The target was a DUF4878 domain-containing protein from Dinghuibacter, and the sequence used may represent just one of its domains.

Target sequence: MRKYTYLLLALVAGLWSACHAPYAKPSDPTEAGRDFINATLKADYAIADGYILQDTLNQSTYRRYKQQYTSLPDAEKDSYAKASLVIYSVDKPSDSTAVIDFSNTYKNERSRVFLVRKGGEWWVDFAKMFTDTTSAK

The starting design was an 80-residue minibinder: MKNLILESIYRKKLDGKTNYLYRYKDEDDEDDDYIDIYIDEDGNLIFVEDGKVKFITDDELKEYLKSKGVDPDNVKIPFF

Here is the predicted structure of the unmutated complex.
């Protein structure tokens, strides 16, 4: 006879192990945006890298950004890491798009992060942050 | 000092490779006096001079911007 009781227990044990899995991207776009922004403030590229839309423009722009950030003085990086995120508004123009209007307490400069849903995940259109000149400046 | 804003990003092919031209203009100047910065697919800064690609460092870019009357800190990628 097959021991289906052990298979059910093994499945439950596997679920408990999955509860200790590494970082998982939130299904809510507001929380995804918070996680992305906080990860960039702390230079947590294990998290931030996973948010960037995978087209070549976004990847090029993001790699440039990381090179610029890496070249900053350590004191400035520490100031970014200590900064708090301030959210002014979240706009959800559709079921697959979100825009977060924010600043951080180090620079106090308003900016917008643009999120798109693709393949059941939320991604950041990072390059669009640099073409968005209308209201955030 | 000038405050630059990003006006446009153009996709450009240079030596068969895709590059991105970031075109900046003075926020207060409606003239066609642009500052163009090329970034390759890997995120490297390049200049294009007489049709040839030259890789540059962040410090070289900062010195170039200063020579144009631009504060380099005002051209940094906006940080969250």
């Amino acid at each position: 006879m097959r021991k289906y009781t052990y298979l059910l227990l093994a499945l439950v044990a596997g679920l408990w192990s999955a509860c200790h899995a590494p970082y998982a991207k939130p299904s809510d776009p507001t929380e995804a945006g918070r996680d992305f922004i906080n990860a960039t403030l702390k230079a947590d590229y294990a998290i931030a890298d996973g948010y960037i839309l995978q087209d070549t423009l976004n990847q090029s722009t993001y790699r440039r950004y990381k090179q610029q950030y890496t070249s900053l003085p350590d004191a400035e990086k520490d100031s970014y890491a200590k900064a708090s995120l301030v959210i002014y508004s979240v706009d959800k123009p559709s079921d697959s798009t979100a825009v977060i209007d924010f600043s951080n307490t180090y620079k106090n400069e308003r900016s917008r992060v643009f999120l798109v849903r693709k393949g059941g995940e939320w991604w950041v259109d990072f390059a669009k942050m640099f073409t968005d000149t209308t209201s955030a400046k | 000092m000038k405050n630059l804003i990003l006006e446009s990003i153009y996709r450009k092919k240079l030596d068969g490779k895709t590059n991105y031209l970031y075109r900046y203009k003075d926020e207060d100047d409606e003239d066609d006096d642009y500052i163009d910065i090329y970034i390759d697919e890997d995120g490297n800064l390049i200049f294009v001079e007489d049709g040839k690609v030259k890789f540059i460092t962040d410090d070289e870019l900062k010195e170039y911007l200063k020579s144009k009357g631009v504060d380099p800190d005002n051209v940094k990628i906006p940080f969250f």

The site on the target was mostly helical, offering nonpolar and aromatic side chains such as Leu57, Tyr65, Leu72, Phe126 and Phe130 beside polar ones such as Thr56, Gln68 and Lys107. Every structure and binding outcome here came from computation, with interface scores standing in for experiments. All substitutions were made in the binder.

## Round 1: positions 43 and 77

Changing glycine 43 to tyrosine and isoleucine 77 to methionine, both in loops, left the design about level by the score. The start had no reliable placement on the target, but in this variant Tyr43 lay against the target's Thr56 and Ser60. Met77 met target residues Arg64, Tyr65, Gln68 and Phe130, with a backbone hydrogen bond to Gln68. Plausible contacts did not amount to a gain, and the start remained the running best.

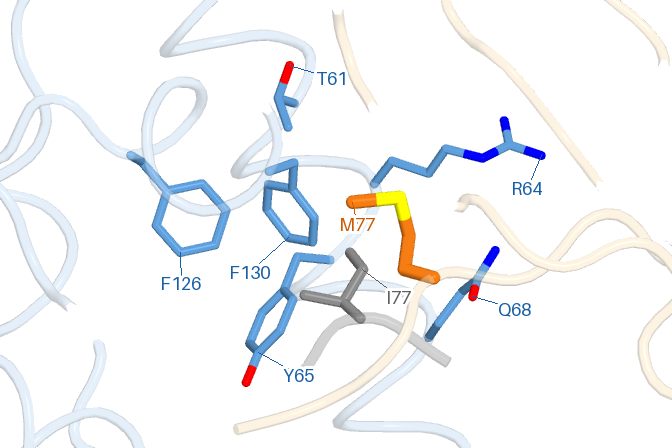
Isoleucine 77 to methionine, with the old side chain gray, the new one orange, and target residues including Tyr65, Gln68 and Phe130 blue. Throughout, dashed lines are the polar contacts of just the one model drawn; the description keeps to bonds found in a majority of the models.

## Round 2: positions 27 and 79

Two loop substitutions, glutamate 27 to aspartate and phenylalanine 79 to proline, proved inferior by the score and were dropped. Proline restricts the backbone, but with neither design reliably docked, no contact explained the result.

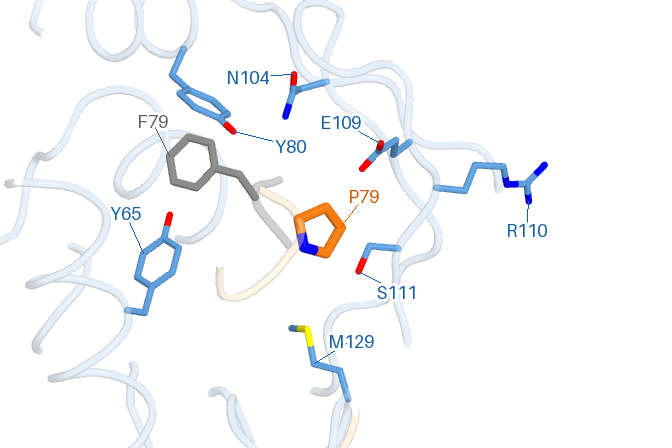
Phenylalanine 79 to proline, near target residues including Tyr65, Tyr80 and Asn104.

## Round 3: positions 44 and 80

Asparagine 44 to threonine and phenylalanine 80 to tyrosine, also in loops, scored as inferior to the start. Tyrosine added a hydroxyl to the binder's terminal ring, though the placement was too uncertain to show its effect.

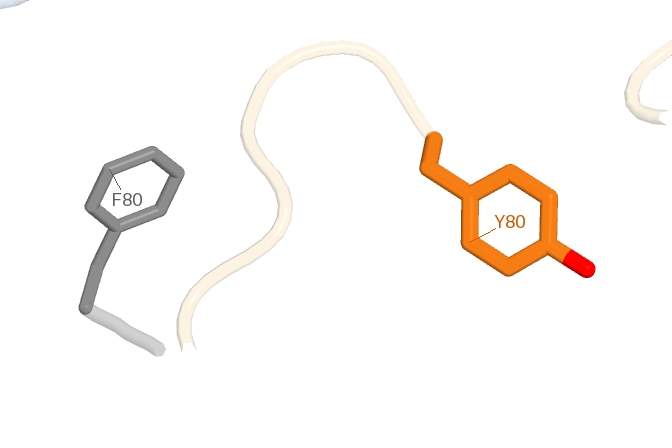
Phenylalanine 80 to tyrosine, with the old binder overlaid on the new pose and no target residue near enough to draw.

## Round 4: positions 20 and 77

Tyrosine 20 to leucine, in the second strand, came with isoleucine 77 to alanine. By the score, the pair was inferior. Both side chains shrank, possibly giving up packing surface, but no dependable pose supported that inference.

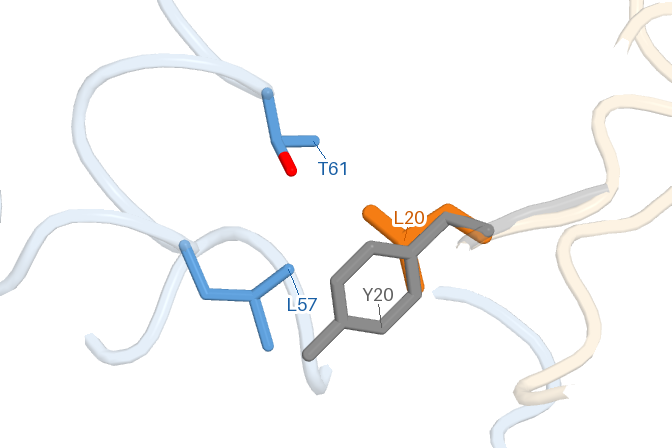
Tyrosine 20 to leucine beside the target's Leu57 and Thr61, with the old binder overlaid on the new pose.

## Round 5: positions 42 and 76

Aspartate 42 to asparagine and lysine 76 to aspartate gave a design inferior to the running best. One loop lost a charge and another had one reversed. The binder still found no settled position, leaving the cause unknown.

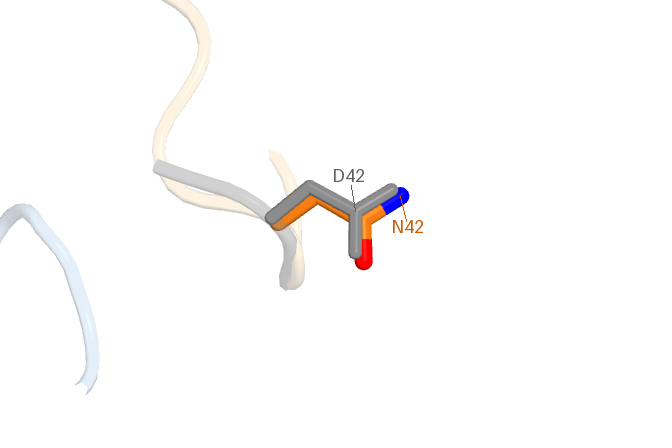
Aspartate 42 to asparagine, with the old binder overlaid on the new pose and no target residue in range.

## Round 6: positions 58 and 77

With aspartate 58 to alanine in the first helix and isoleucine 77 to valine in the tail, the score was inferior. Valine is one carbon smaller than isoleucine, but there were no trustworthy contacts to compare.

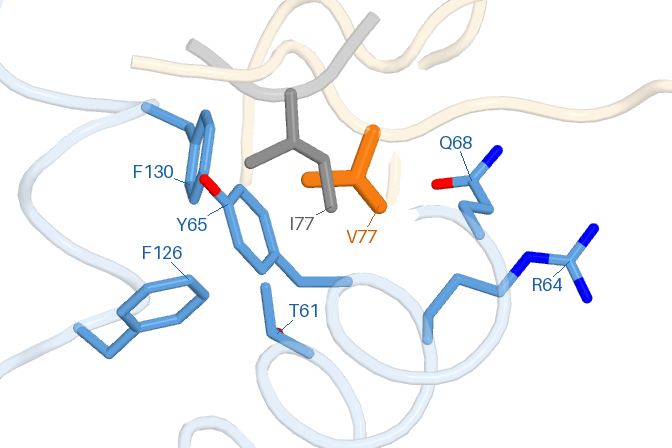
Isoleucine 77 to valine, among target residues including Tyr65, Gln68 and Phe130.

## Round 7: positions 77, 79 and 80

Isoleucine 77 to phenylalanine, phenylalanine 79 to asparagine and phenylalanine 80 to lysine were together inferior by the score. The tail became more polar overall, which may have made it harder to bury, although its position remained unresolved.

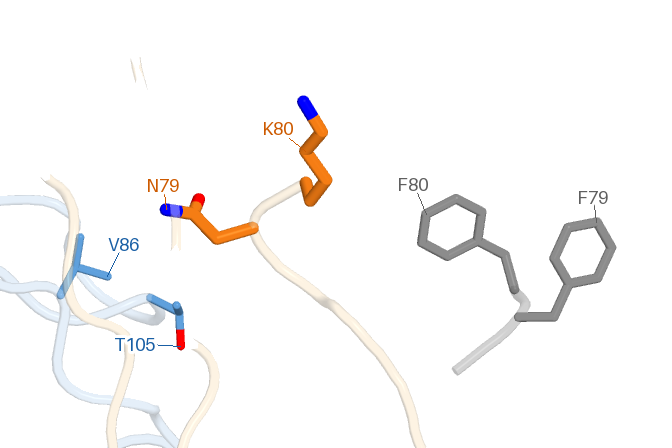
Phenylalanine 80 to lysine and phenylalanine 79 to asparagine near the target's Val86 and Thr105, with the old binder overlaid on the new pose.

## Round 8: positions 27, 43 and 79

This round combined glutamate 27 to aspartate, glycine 43 to serine and phenylalanine 79 to glutamine, all in loops, and scored as inferior. Position 79 again traded a ring for an amide, but no credible interface emerged to account for the decline.

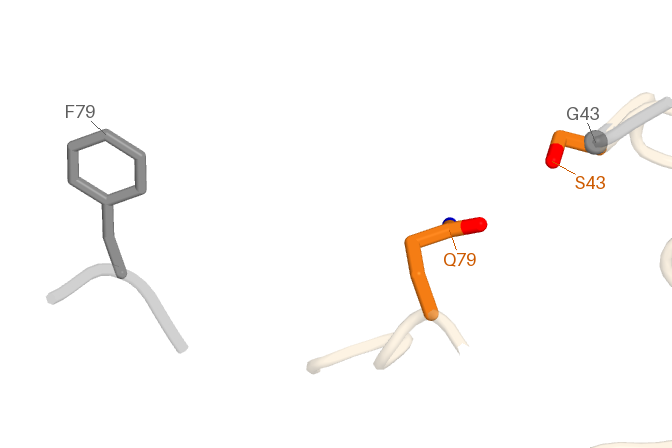
Phenylalanine 79 to glutamine and glycine 43 to serine, with the old binder overlaid on the new pose and no target residue close enough to show.

## Round 9: positions 27, 43 and 78

The loop substitutions glutamate 27 to aspartate, glycine 43 to alanine and proline 78 to threonine were inferior by the score. Removing proline could have loosened the tail, a guess that the uncertain docking could not confirm. The start was still the running best.

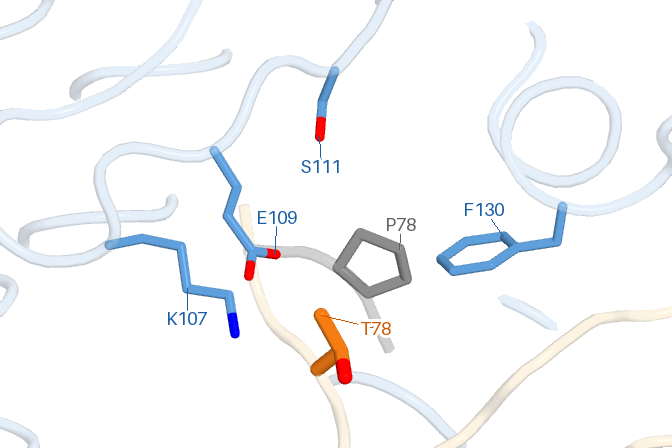
Proline 78 to threonine, with the target's Lys107, Glu109, Ser111 and Phe130.

## Round 10: positions 22 and 79

Tyrosine 22 to phenylalanine, in the second strand, and phenylalanine 79 to leucine, in the tail, made a design superior by the score. It became the running best.

Where the start had no defined interface, Phe22 now rested on the target's Leu57, and Leu79 nestled among target residues Tyr65, Tyr69, Leu72 and Tyr80. Losing a hydroxyl plausibly suited the nonpolar neighbor of position 22, while leucine may have fitted where a rigid ring could not, without introducing polarity. Neither substitution was tested alone, so the credit could not be divided.

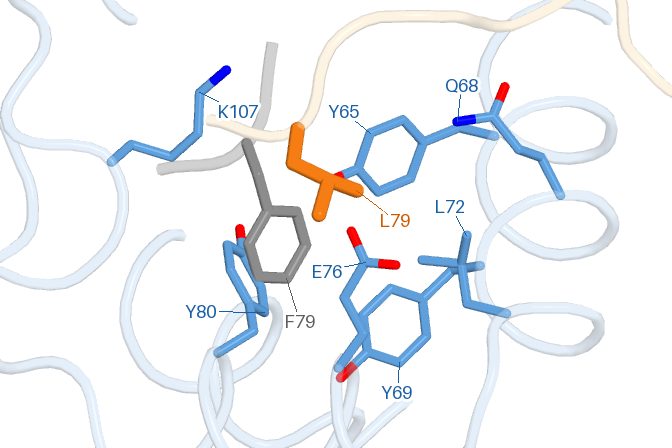
Phenylalanine 79 to leucine, among target residues including Tyr65, Tyr69, Leu72 and Tyr80.

## Round 11: positions 11, 18 and 73

Arginine 11 to histidine in the first strand, threonine 18 to isoleucine in the second and aspartate 73 to asparagine in a loop scored as superior, and all were kept.

Arg11 had made no lasting target contact, whereas His11 grazed the target's Leu57 and Thr131. Positions 18 and 73 stayed off the interface. Meanwhile, binder Leu79 lost its packing against target Tyr80, as did binder Phe80 against target Thr40. These shifts did not clearly explain the gain.

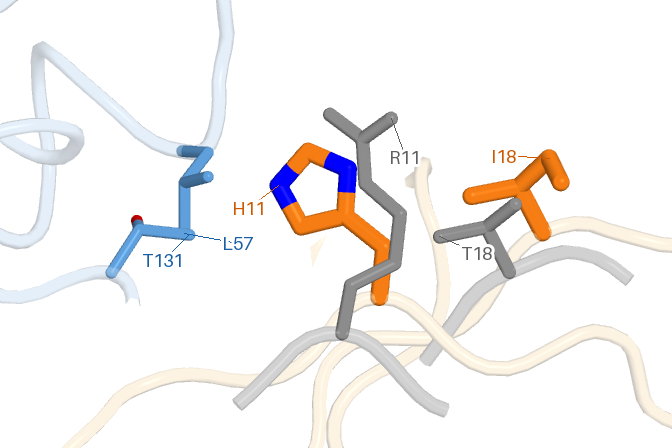
Arginine 11 to histidine and threonine 18 to isoleucine, with the target's Leu57 and Thr131.

## Round 12: positions 21 and 32

Leucine 21 to methionine, in the second strand, and aspartate 32 to glutamate, in a loop, were superior by the score and carried forward. Neither position engaged the target steadily before or after. However, binder Ile9 gained packing against target Leu57, and binder Ile77 against target Gln68, suggesting an indirect adjustment in how the binder sat.

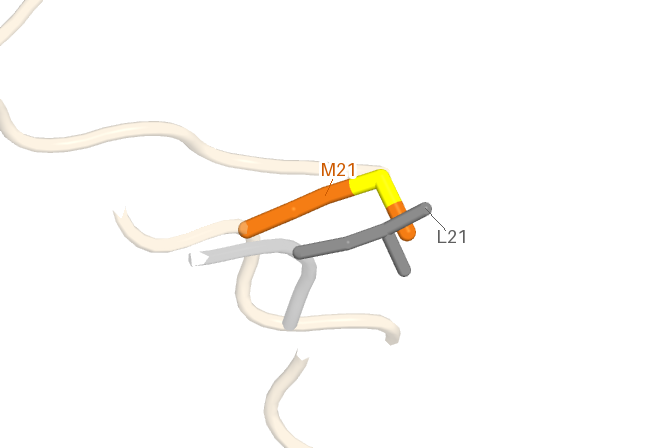
Leucine 21 to methionine, with no target residue near enough to draw.

## Round 13: positions 77 and 80

Changing isoleucine 77 to asparagine and phenylalanine 80 to isoleucine produced a far inferior score, and the running best stood.

In the tail, Ile77 had pressed against the target's Tyr65, Gln68 and Phe130, and Phe80 against its Tyr65, Phe102, Phe126 and Met129. Their backbones had hydrogen-bonded to Gln68 and Tyr65, respectively. The variant could no longer be placed reliably. Asparagine was probably too polar for that surface, and isoleucine may have lacked the reach of an aromatic ring, but either could have been responsible.

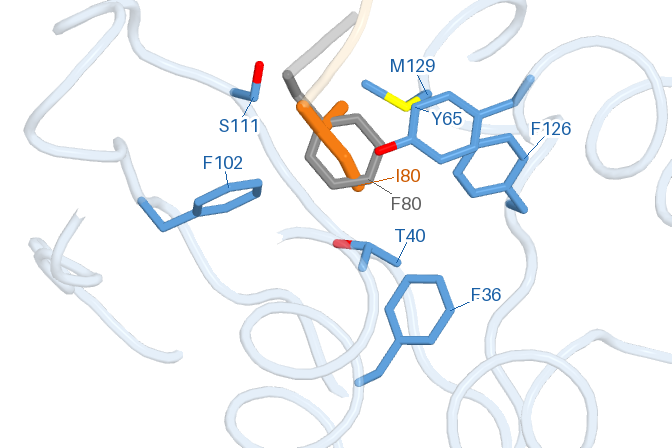
Phenylalanine 80 to isoleucine, among target residues including Tyr65, Phe102, Phe126 and Met129.

## Round 14: positions 6 and 22

Leucine 6 to glutamine and phenylalanine 22 to isoleucine, in the first and second strands, were far inferior by the score and discarded. Leu6 had leaned on the target's Phe130 and Phe22 on its Leu57, whereas the variant had no dependable pose. An amide beside an aromatic ring, a smaller side chain over Leu57, or both may have disrupted this hydrophobic patch.

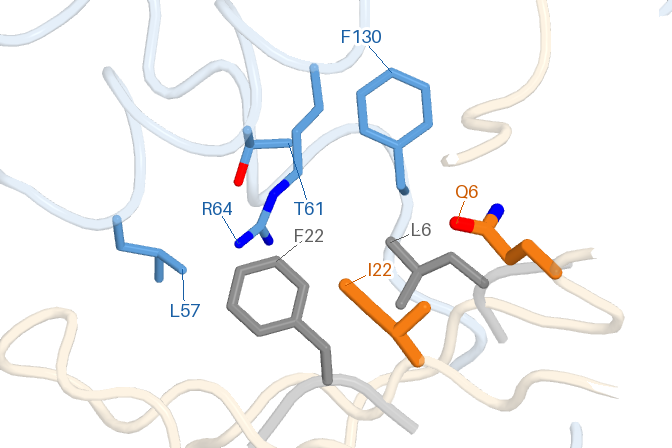
Phenylalanine 22 to isoleucine and leucine 6 to glutamine, with the target's Leu57, Thr61, Arg64 and Phe130.

## Round 15: positions 9 and 39

Isoleucine 9 to histidine in the first strand, with isoleucine 39 to glutamine in the third, scored as far inferior to the running best and was not kept.

Ile9 had bridged the target's Leu57 and Phe130 and shared a backbone-to-backbone hydrogen bond with the latter. Ile39 had only brushed target Ser60. With both made more polar, the docking became uncertain. The richer contacts of Ile9 made it the likelier cause, though no variant isolated it.

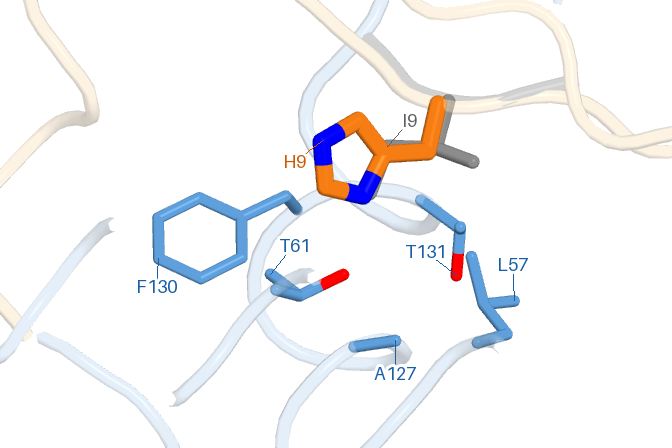
Isoleucine 9 to histidine, overlaid on the earlier design's pose, near target residues including Leu57 and Phe130.

## Round 16: positions 33 and 58

Aspartate 33 to glutamate in a loop and aspartate 58 to glutamate in the first helix yielded a superior score and a new running best. Each kept its charge and grew by one carbon. Neither position held a steady target contact in either design, so the contacts left the gain unexplained.

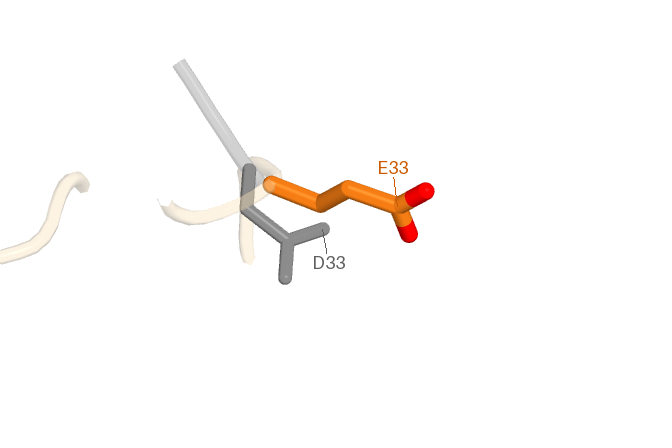
Aspartate 33 to glutamate, with no target residue in drawing range.

## The resulting design

The overall best came from round 16: MKNLILESIYHKKLDGKINYMFRYKDEDDEDEEYIDIYIDEDGNLIFVEDGKVKFITEDELKEYLKSKGVDPNNVKIPLF

It carried the substitutions of rounds 10, 11, 12 and 16, was far superior to the start by the score, and had a confidently predicted interface.

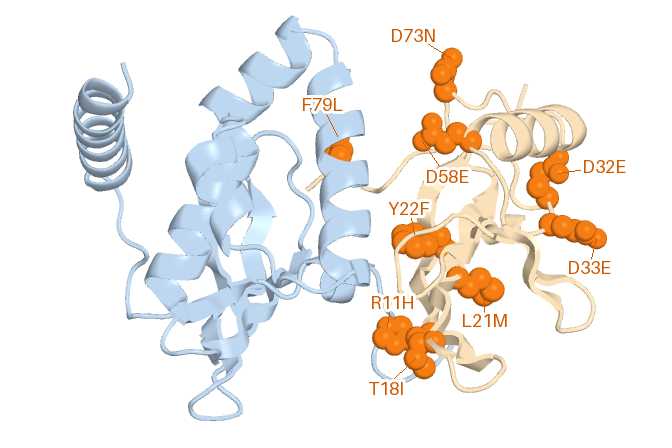
The whole final complex, with the target pale blue, the binder pale orange and the side chains that differ from the start as orange spheres.

## What the target wanted

The predictions favored two hydrophobic surfaces on the binder. On the strands, Leu6 and Ile9 covered the target's Phe130, while Ile9, His11, Tyr20 and Phe22 gathered around its Leu57. In the tail, the preferred pattern was aliphatic Ile77, rigid Pro78 against target Phe130, aliphatic Leu79 against target Tyr65, Gln68 and Leu72, and aromatic Phe80 reaching target Phe102, Phe126 and Met129. Hydrogen bonds came from the binder's backbone, linking Ile9, Glu41, Ile77 and Leu79 to the target's Phe130, Thr56, Gln68 and Lys107, respectively, and Phe80 to its Tyr65 and Asn104.

Because substitutions always came in groups, each positional preference remained an inference. Within that limit, the predictions favored phenylalanine at 22 and 80 and leucine at 79. They argued against polar side chains at 6, 9, 77, 79 and 80, and against shrinking those at 20, 22, 77 and 80.